# A helical minibinder for a DUF2624 family protein

The target is a DUF2624 family protein from Bacillaceae: MSNFLKEMIQKKLSQLSADELLHYAGQYGFSLDAREAQQIVMYVKQNNVDPFSANGREKMLRELAKITDIQTAKKAQKLFNELIQSYGLSHLFE

The starting binder has 63 residues: MAAKILISIAPVIIEALKEAERIVAGRDPELYRDIRRIRKAFIRYLVRLRGGSREEMERHLRQ

Folding the sequences together gives this model.
Amino acid sequence: MSNFLKEMIQKKLSQLSADELLHYAGQYGFSLDAREAQQIVMYVKQNNVDPFSANGREKMLRELAKITDIQTAKKAQKLFNELIQSYGLSHLFE
Amino acid sequence: MAAKILISIAPVIIEALKEAERIVAGRDPELYRDIRRIRKAFIRYLVRLRGGSREEMERHLRQ
């Protein structure tokens, strides 16, 4: 189960371009400039992004804290955990 | 600024989940429902992390 979703996500991320990222972010009302988009694409291609595993989430949060600050990373982690638990989806995440 | 980086990855994940939904549609109803639930959770995560309103969240979830 998680292997299929992980493979789909990894395939999408490996093919990601900065222009594509700008497009998707814009669909949800988030502004990104081209420099930010390139930095994110570089991060994604240099890292194994896996939000379904505990190790993958921890790695993402460490990198987020380096780019931003630890309080932002903690907020993202807390919110993610709350939403996954409230929708009963914990069994899909390690 | 940093929230932008995490927020920007989530839309890409949502798009990948839409593709997975199409692949399993009509083949595996239980998996289809699970993937839709995950996609909606990521949408809620994204909007709340940005600080969006409940109305905005509901608009995205109707997509």

The site is largely helical and hydrophobic. The binder's first helix runs from target Ile40 and Ile67, past the rings of Tyr24, Tyr28 and Phe30, to target Phe4 and Met8. Its second helix covers target Leu5, Phe52, Leu79, Phe80, Leu83 and Tyr87, while its third reaches target Tyr28.

All structures and outcomes here come from computation, with no assay behind them. Each candidate carries one or two binder mutations and is compared with the template, the best design up to that point.

## The second helix and the groove beside target Phe30

If Ile35→Pro goes ahead, the template is predicted to remain the better binder. Ile35, in the binder's second helix, rests against target Leu5, whereas the proline candidate cannot be placed reliably on the target. Proline lacks the amide hydrogen that a helix needs, so a distorted backbone is a likely cause.

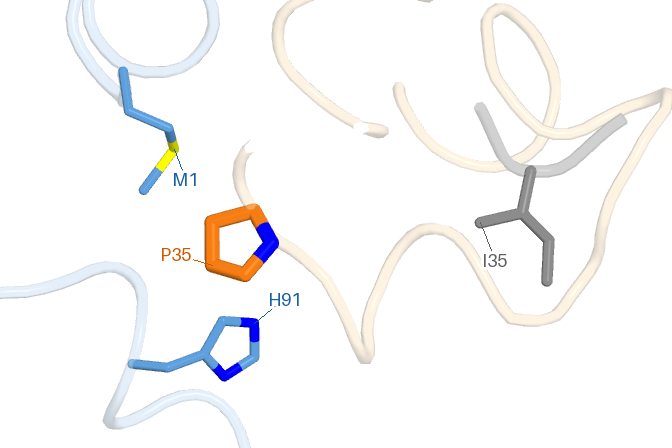
Ile35→Pro near target Met1 and His91, with the old binder laid onto the new pose, the old side chain gray, the new one orange and target residues blue. In every panel, a dashed line is a polar contact in that particular model; the text counts only contacts that most of the models share.

In silico, Ser8→Leu with Arg48→Lys should leave affinity about the same. In the first helix, Ser8 only grazes the target, while leucine settles among target Ala25, Phe30, Leu32 and Ile40. In the second, lysine gives up the arginine's contacts with target Leu79 and Leu83. Gain and loss may cancel, or both may be unimportant. The template stays.

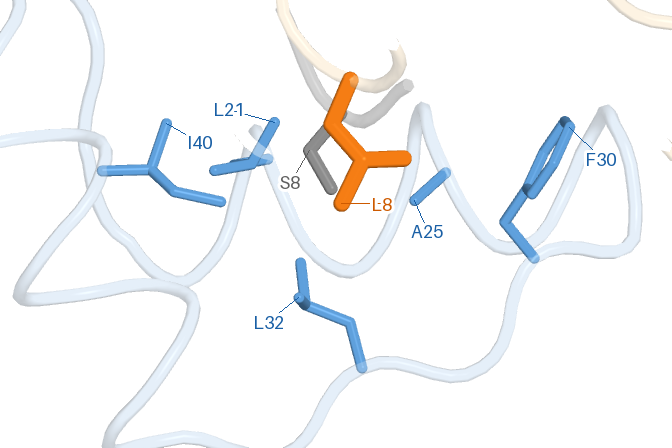
Ser8→Leu among target Leu21, Ala25, Phe30, Leu32 and Ile40.

Once Ile7→Met is introduced, the binder is expected to hold the target much as before. Both side chains lean from the first helix onto target Phe30, and methionine appears to be an adequate nonpolar partner for the ring. The template keeps isoleucine.

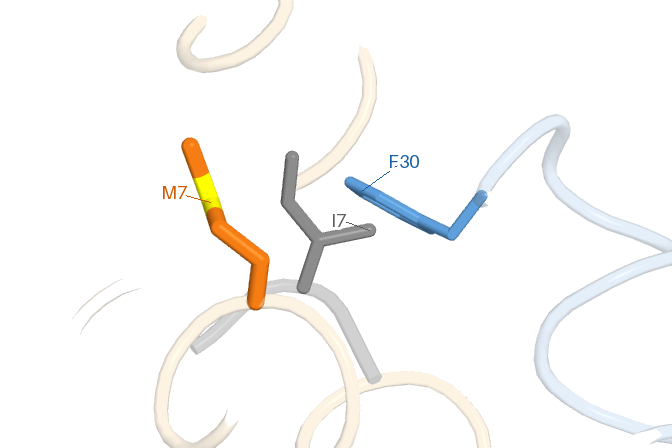
Ile7→Met beside target Phe30.

If Ala2→Phe is made, the candidate is predicted to roughly match the template. Alanine, at the start of the first helix, scarcely reaches target Thr68 and Thr72, while phenylalanine lies against target Tyr43, Glu63 and Ile67. The added contact brings no evident benefit, and the mutation is set aside.

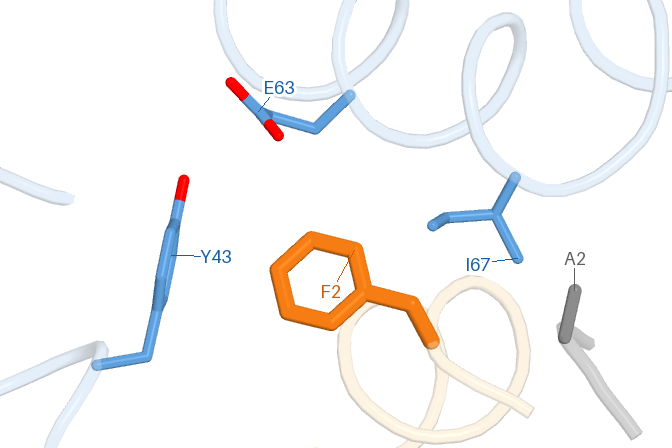
Ala2→Phe with target Tyr43, Glu63 and Ile67, the old binder laid onto the new pose.

In silico, Ala2→Ser with Ser8→Ala should not appreciably alter affinity. The new serine brushes target Ile67, and the new alanine stays as loosely associated with target Leu21, Leu32 and Ile40 as its predecessor. A hydroxyl seems to matter little at either lightly engaged position, and neither mutation is kept.

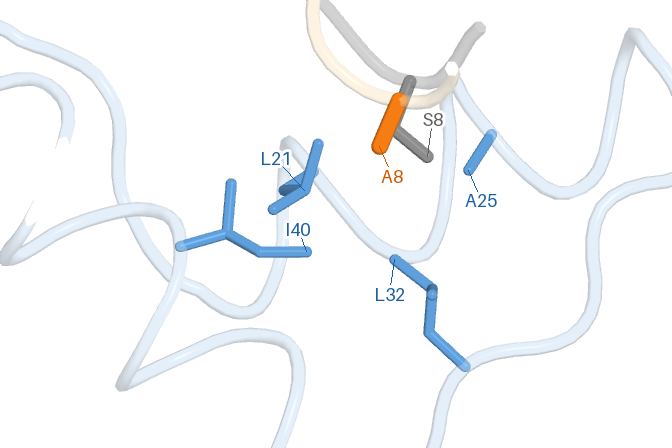
Ser8→Ala facing target Leu21, Ala25, Leu32 and Ile40.

## Charged and aliphatic contacts along both helices

Once Glu19→Ile and Arg44→Lys are in place, predicted binding is about as before, and the template stands. Isoleucine meets target Met8 from the first helix, as glutamate does. On the second helix, lysine reproduces the arginine's packing against target Leu83 and Tyr87 and its hydrogen bond to Tyr87, both residues offering an aliphatic stem with a donor at its tip.

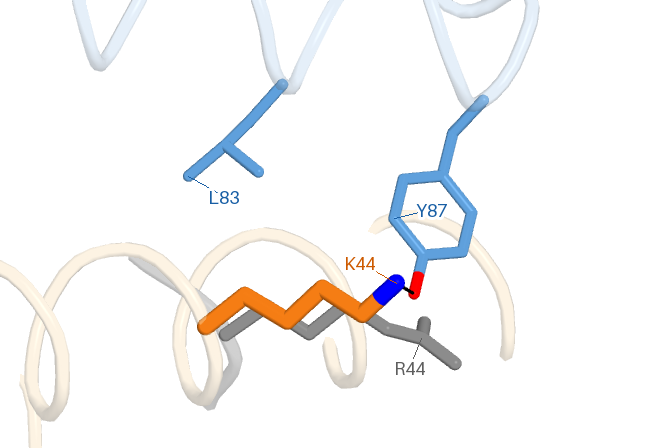
Arg44→Lys beside target Leu83 and Tyr87.

If binder Ile9→Val goes ahead, candidate and template are expected to bind about equally. The isoleucine presses on target Val44, while valine, one carbon smaller, only skims target Ile40, Val44 and Val49. This first-helix position apparently tolerates a looser fit, though the template keeps isoleucine.

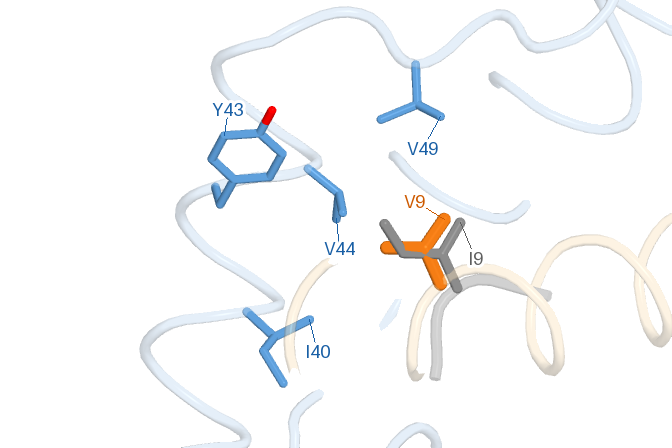
Binder Ile9→Val near target Ile40, Tyr43, Val44 and Val49.

In silico, binder Met1→Ser with Arg50→Lys should raise affinity, and this candidate becomes the template. The terminal methionine makes glancing contact with target Glu36, and serine has no steady partner. At the far end of the second helix, lysine preserves the arginine's hydrogen bond to the backbone of target Tyr28 and its contact with target Phe30. These contacts do not explain the gain, and neither mutation can be credited alone.

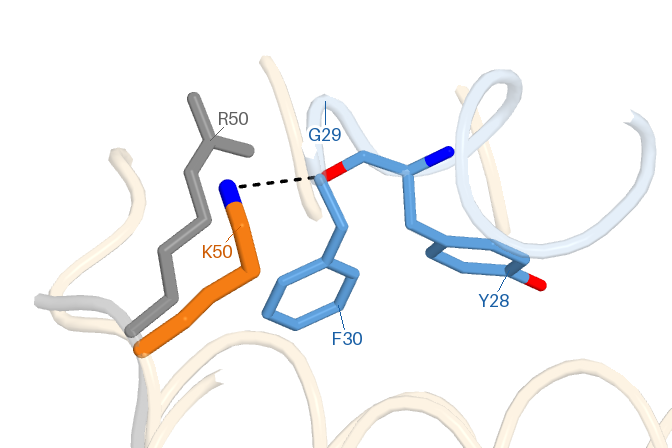
Arg50→Lys beside target Tyr28, Gly29 and Phe30.

Once Ala2→Leu and Lys4→Ile are introduced, the binder is predicted to bind more loosely, so the template stays. Leucine firms up a marginal contact with target Ile67, and binder position 4 shifts from target Phe30 to Leu32. Since position 2 tolerates even phenylalanine, suspicion falls on removing the lysine, whose charge pairs with target Glu36 in the starting complex. That mutation is not tested alone, however.

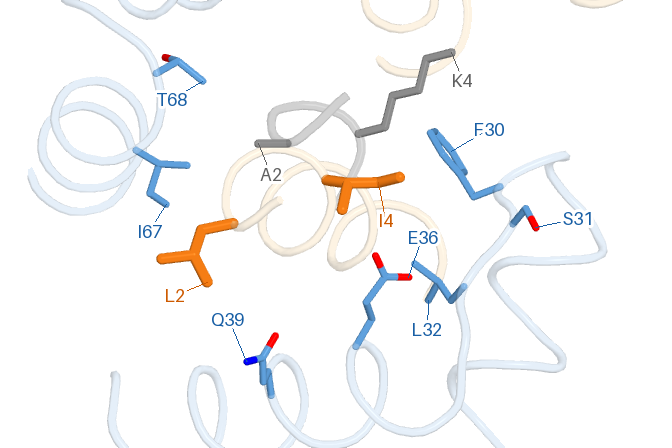
Lys4→Ile and Ala2→Leu with target residues including Phe30, Leu32, Glu36 and Ile67.

If Ile13→Val and Ala41→Gly go ahead, the template is predicted to remain by far the better binder. Valine retains the first helix's contact with target Ile9, and binder position 41 is barely in touch with the target either way. The contacts leave so large a loss unexplained. Glycine may destabilize the second helix, or the smaller residues may loosen internal packing.

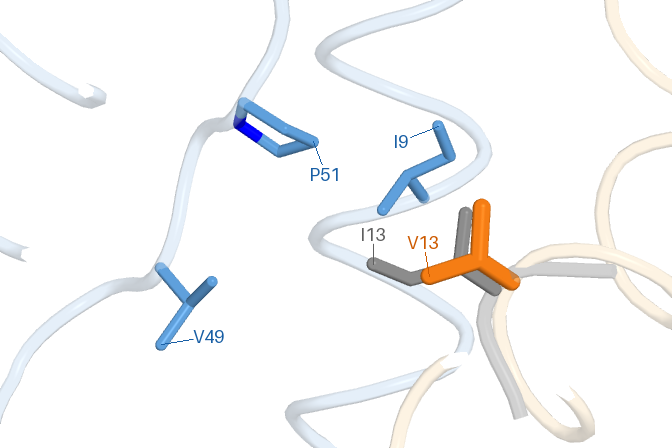
Ile13→Val near target Ile9, Val49 and Pro51.

## Around target Leu5 and the aromatic patches

In silico, Ile35→Thr should raise affinity greatly, and threonine passes into the template. Like isoleucine, it lies against target Leu5, so no new partner accounts for the gain. A smaller, more polar side chain may suit this spot, provided that, unlike proline, it preserves the helix's backbone hydrogen bonds.

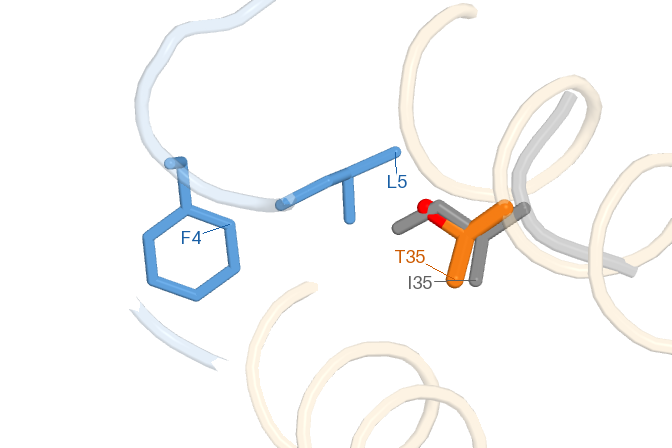
Ile35→Thr beside target Phe4 and Leu5.

Once Pro11→Ile is made, modelled binding is much as before. Proline sits against target Tyr24, Ala25 and Tyr28, and isoleucine keeps both tyrosines while exchanging Ala25 for Phe30. Either nonpolar side chain seems to serve this aromatic patch, and the proline remains in the first helix.

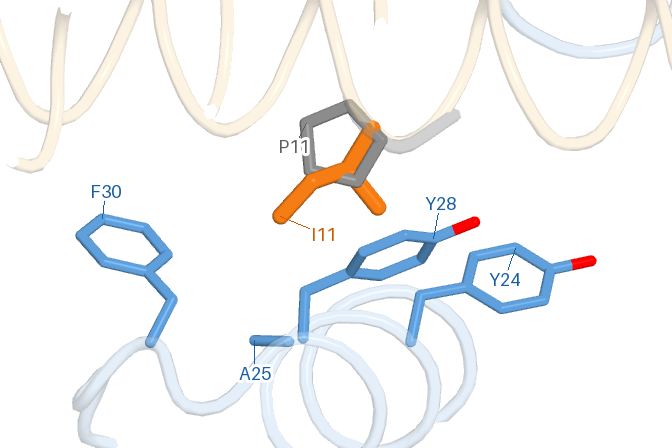
Pro11→Ile among target Tyr24, Ala25, Tyr28 and Phe30.

If Leu31→Phe and Phe42→Met go ahead, the template is expected to bind far better than the candidate, and it is retained. Both mutations are in the second helix. The ring at position 31 adds target Met1 and Phe4 to an existing contact with Leu5, but methionine at 42 loses hold of target Pro51 and Phe80. Losing that aromatic packing is a plausible cause, although crowding at 31 cannot be excluded.

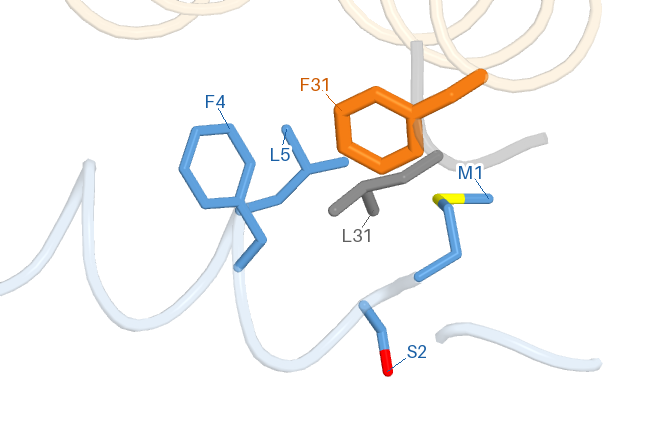
Leu31→Phe with target Met1, Ser2, Phe4 and Leu5.

In silico, Ile38→Phe should lower affinity sharply, and it is not kept. Isoleucine, midway along the second helix, fits against target Phe52 and Leu92. Phenylalanine reaches target Phe52, Ile84, Leu89 and Phe93, but contacts elsewhere rearrange, and binder Phe42 parts from target Pro51. The larger ring may push its neighbours out of place despite gaining partners itself.

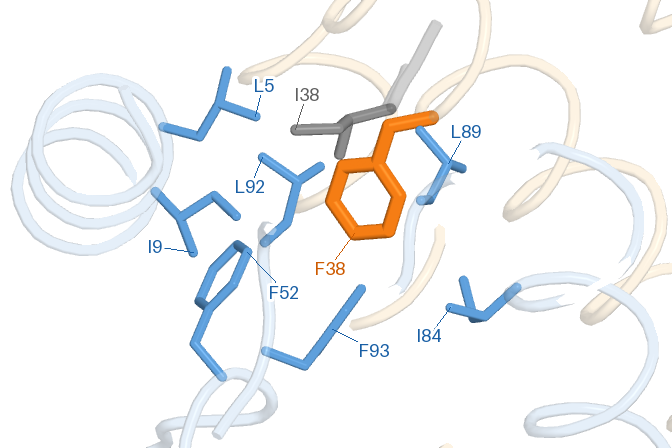
Ile38→Phe among target residues including Phe52, Ile84, Leu89, Leu92 and Phe93.

Once Tyr45→Val is introduced, the binder is predicted to hold the target more loosely. The tyrosine extends from the second helix across target Ala76, Leu79, Phe80 and Leu83 and forms a hydrogen bond to the backbone of Ala76. Valine keeps only the two leucines, suggesting that the ring's reach, its hydroxyl or both matter. The template retains tyrosine.

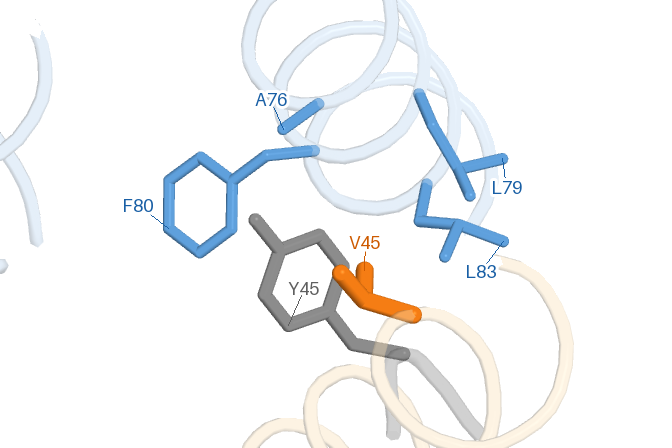
Tyr45→Val facing target Ala76, Leu79, Phe80 and Leu83.

## Around target Lys12, Tyr28 and Phe30

If Glu19→Trp and His60→Thr go ahead, the template is predicted to remain much the stronger binder. In this template, binder Glu19 forms a salt bridge with target Lys12, and His60 in the third helix rests on target Tyr28. The candidate has no dependable bound arrangement. The earlier tolerance of isoleucine at 19 hints that tryptophan's bulk or the missing histidine matters more than the lost charge.

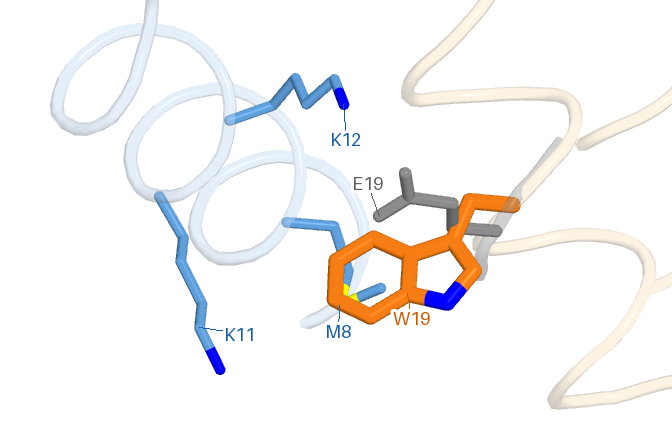
Glu19→Trp near target Met8, Lys11 and Lys12.

In silico, Val47→Phe should raise affinity, and it joins the template. Valine in the second helix makes no lasting target contact, and phenylalanine only brushes target Tyr28. Elsewhere, binder Ala2, Lys4 and Ile5 gain contacts with target Leu64, Glu36 and Tyr43, respectively, while some other first-helix contacts lapse. The benefit may be indirect, through the way the helices sit.

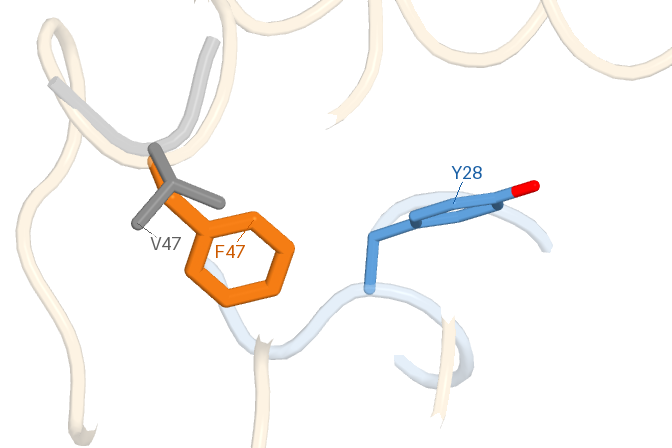
Val47→Phe beside target Tyr28.

Once Ile7→Ala is made, binding is expected to weaken, and the template stands. Isoleucine lies against target Phe30, which alanine's methyl group hardly reaches. Together with the tolerance of methionine, this suggests that position 7 needs a nonpolar side chain long enough to meet the ring.

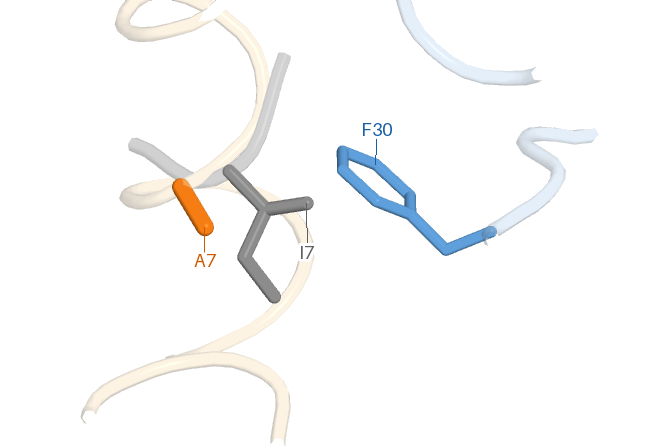
Ile7→Ala beside target Phe30.

## The interface as a whole

The best design carries Met1→Ser, Ile35→Thr, Val47→Phe and Arg50→Lys, and is predicted to bind far better than the starting binder, with a confidently modelled interface: SAAKILISIAPVIIEALKEAERIVAGRDPELYRDTRRIRKAFIRYLFRLKGGSREEMERHLRQ

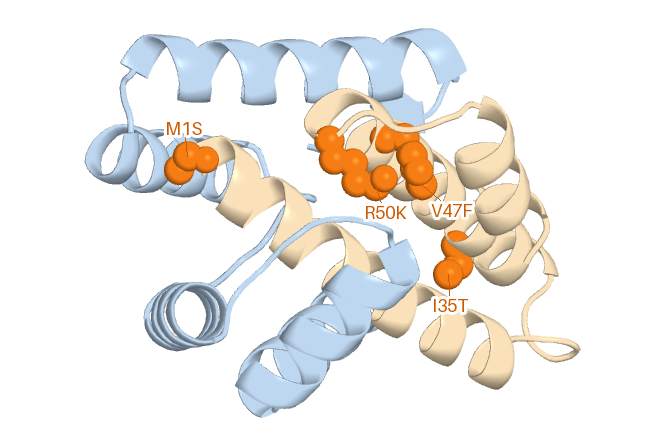
The whole complex, with the target pale blue, the binder pale orange and the side chains that differ from the start shown as orange spheres.

The predictions favor two helices whose hydrophobic faces are sized to the target. On the first, binder position 7 calls for a substantial nonpolar residue against target Phe30. Positions 2, 8, 9 and 11 are more permissive, and extra contact there brings no clear gain. On the second, the preferences are threonine at 35 beside target Leu5, isoleucine at 38 against target Phe52, tyrosine at 45 reaching target Ala76, and phenylalanine at 47 on the edge of the site.

Paired mutations give less certain support to binder Lys4 near target Glu36, to binder Phe42 against target Pro51 and Phe80, and to binder Ser1 together with Lys50. The predictions disfavor proline at 35, phenylalanine at 38 and short side chains at 7 or 45. They also argue against valine at 13 combined with glycine at 41, and against tryptophan at 19 combined with threonine at 60.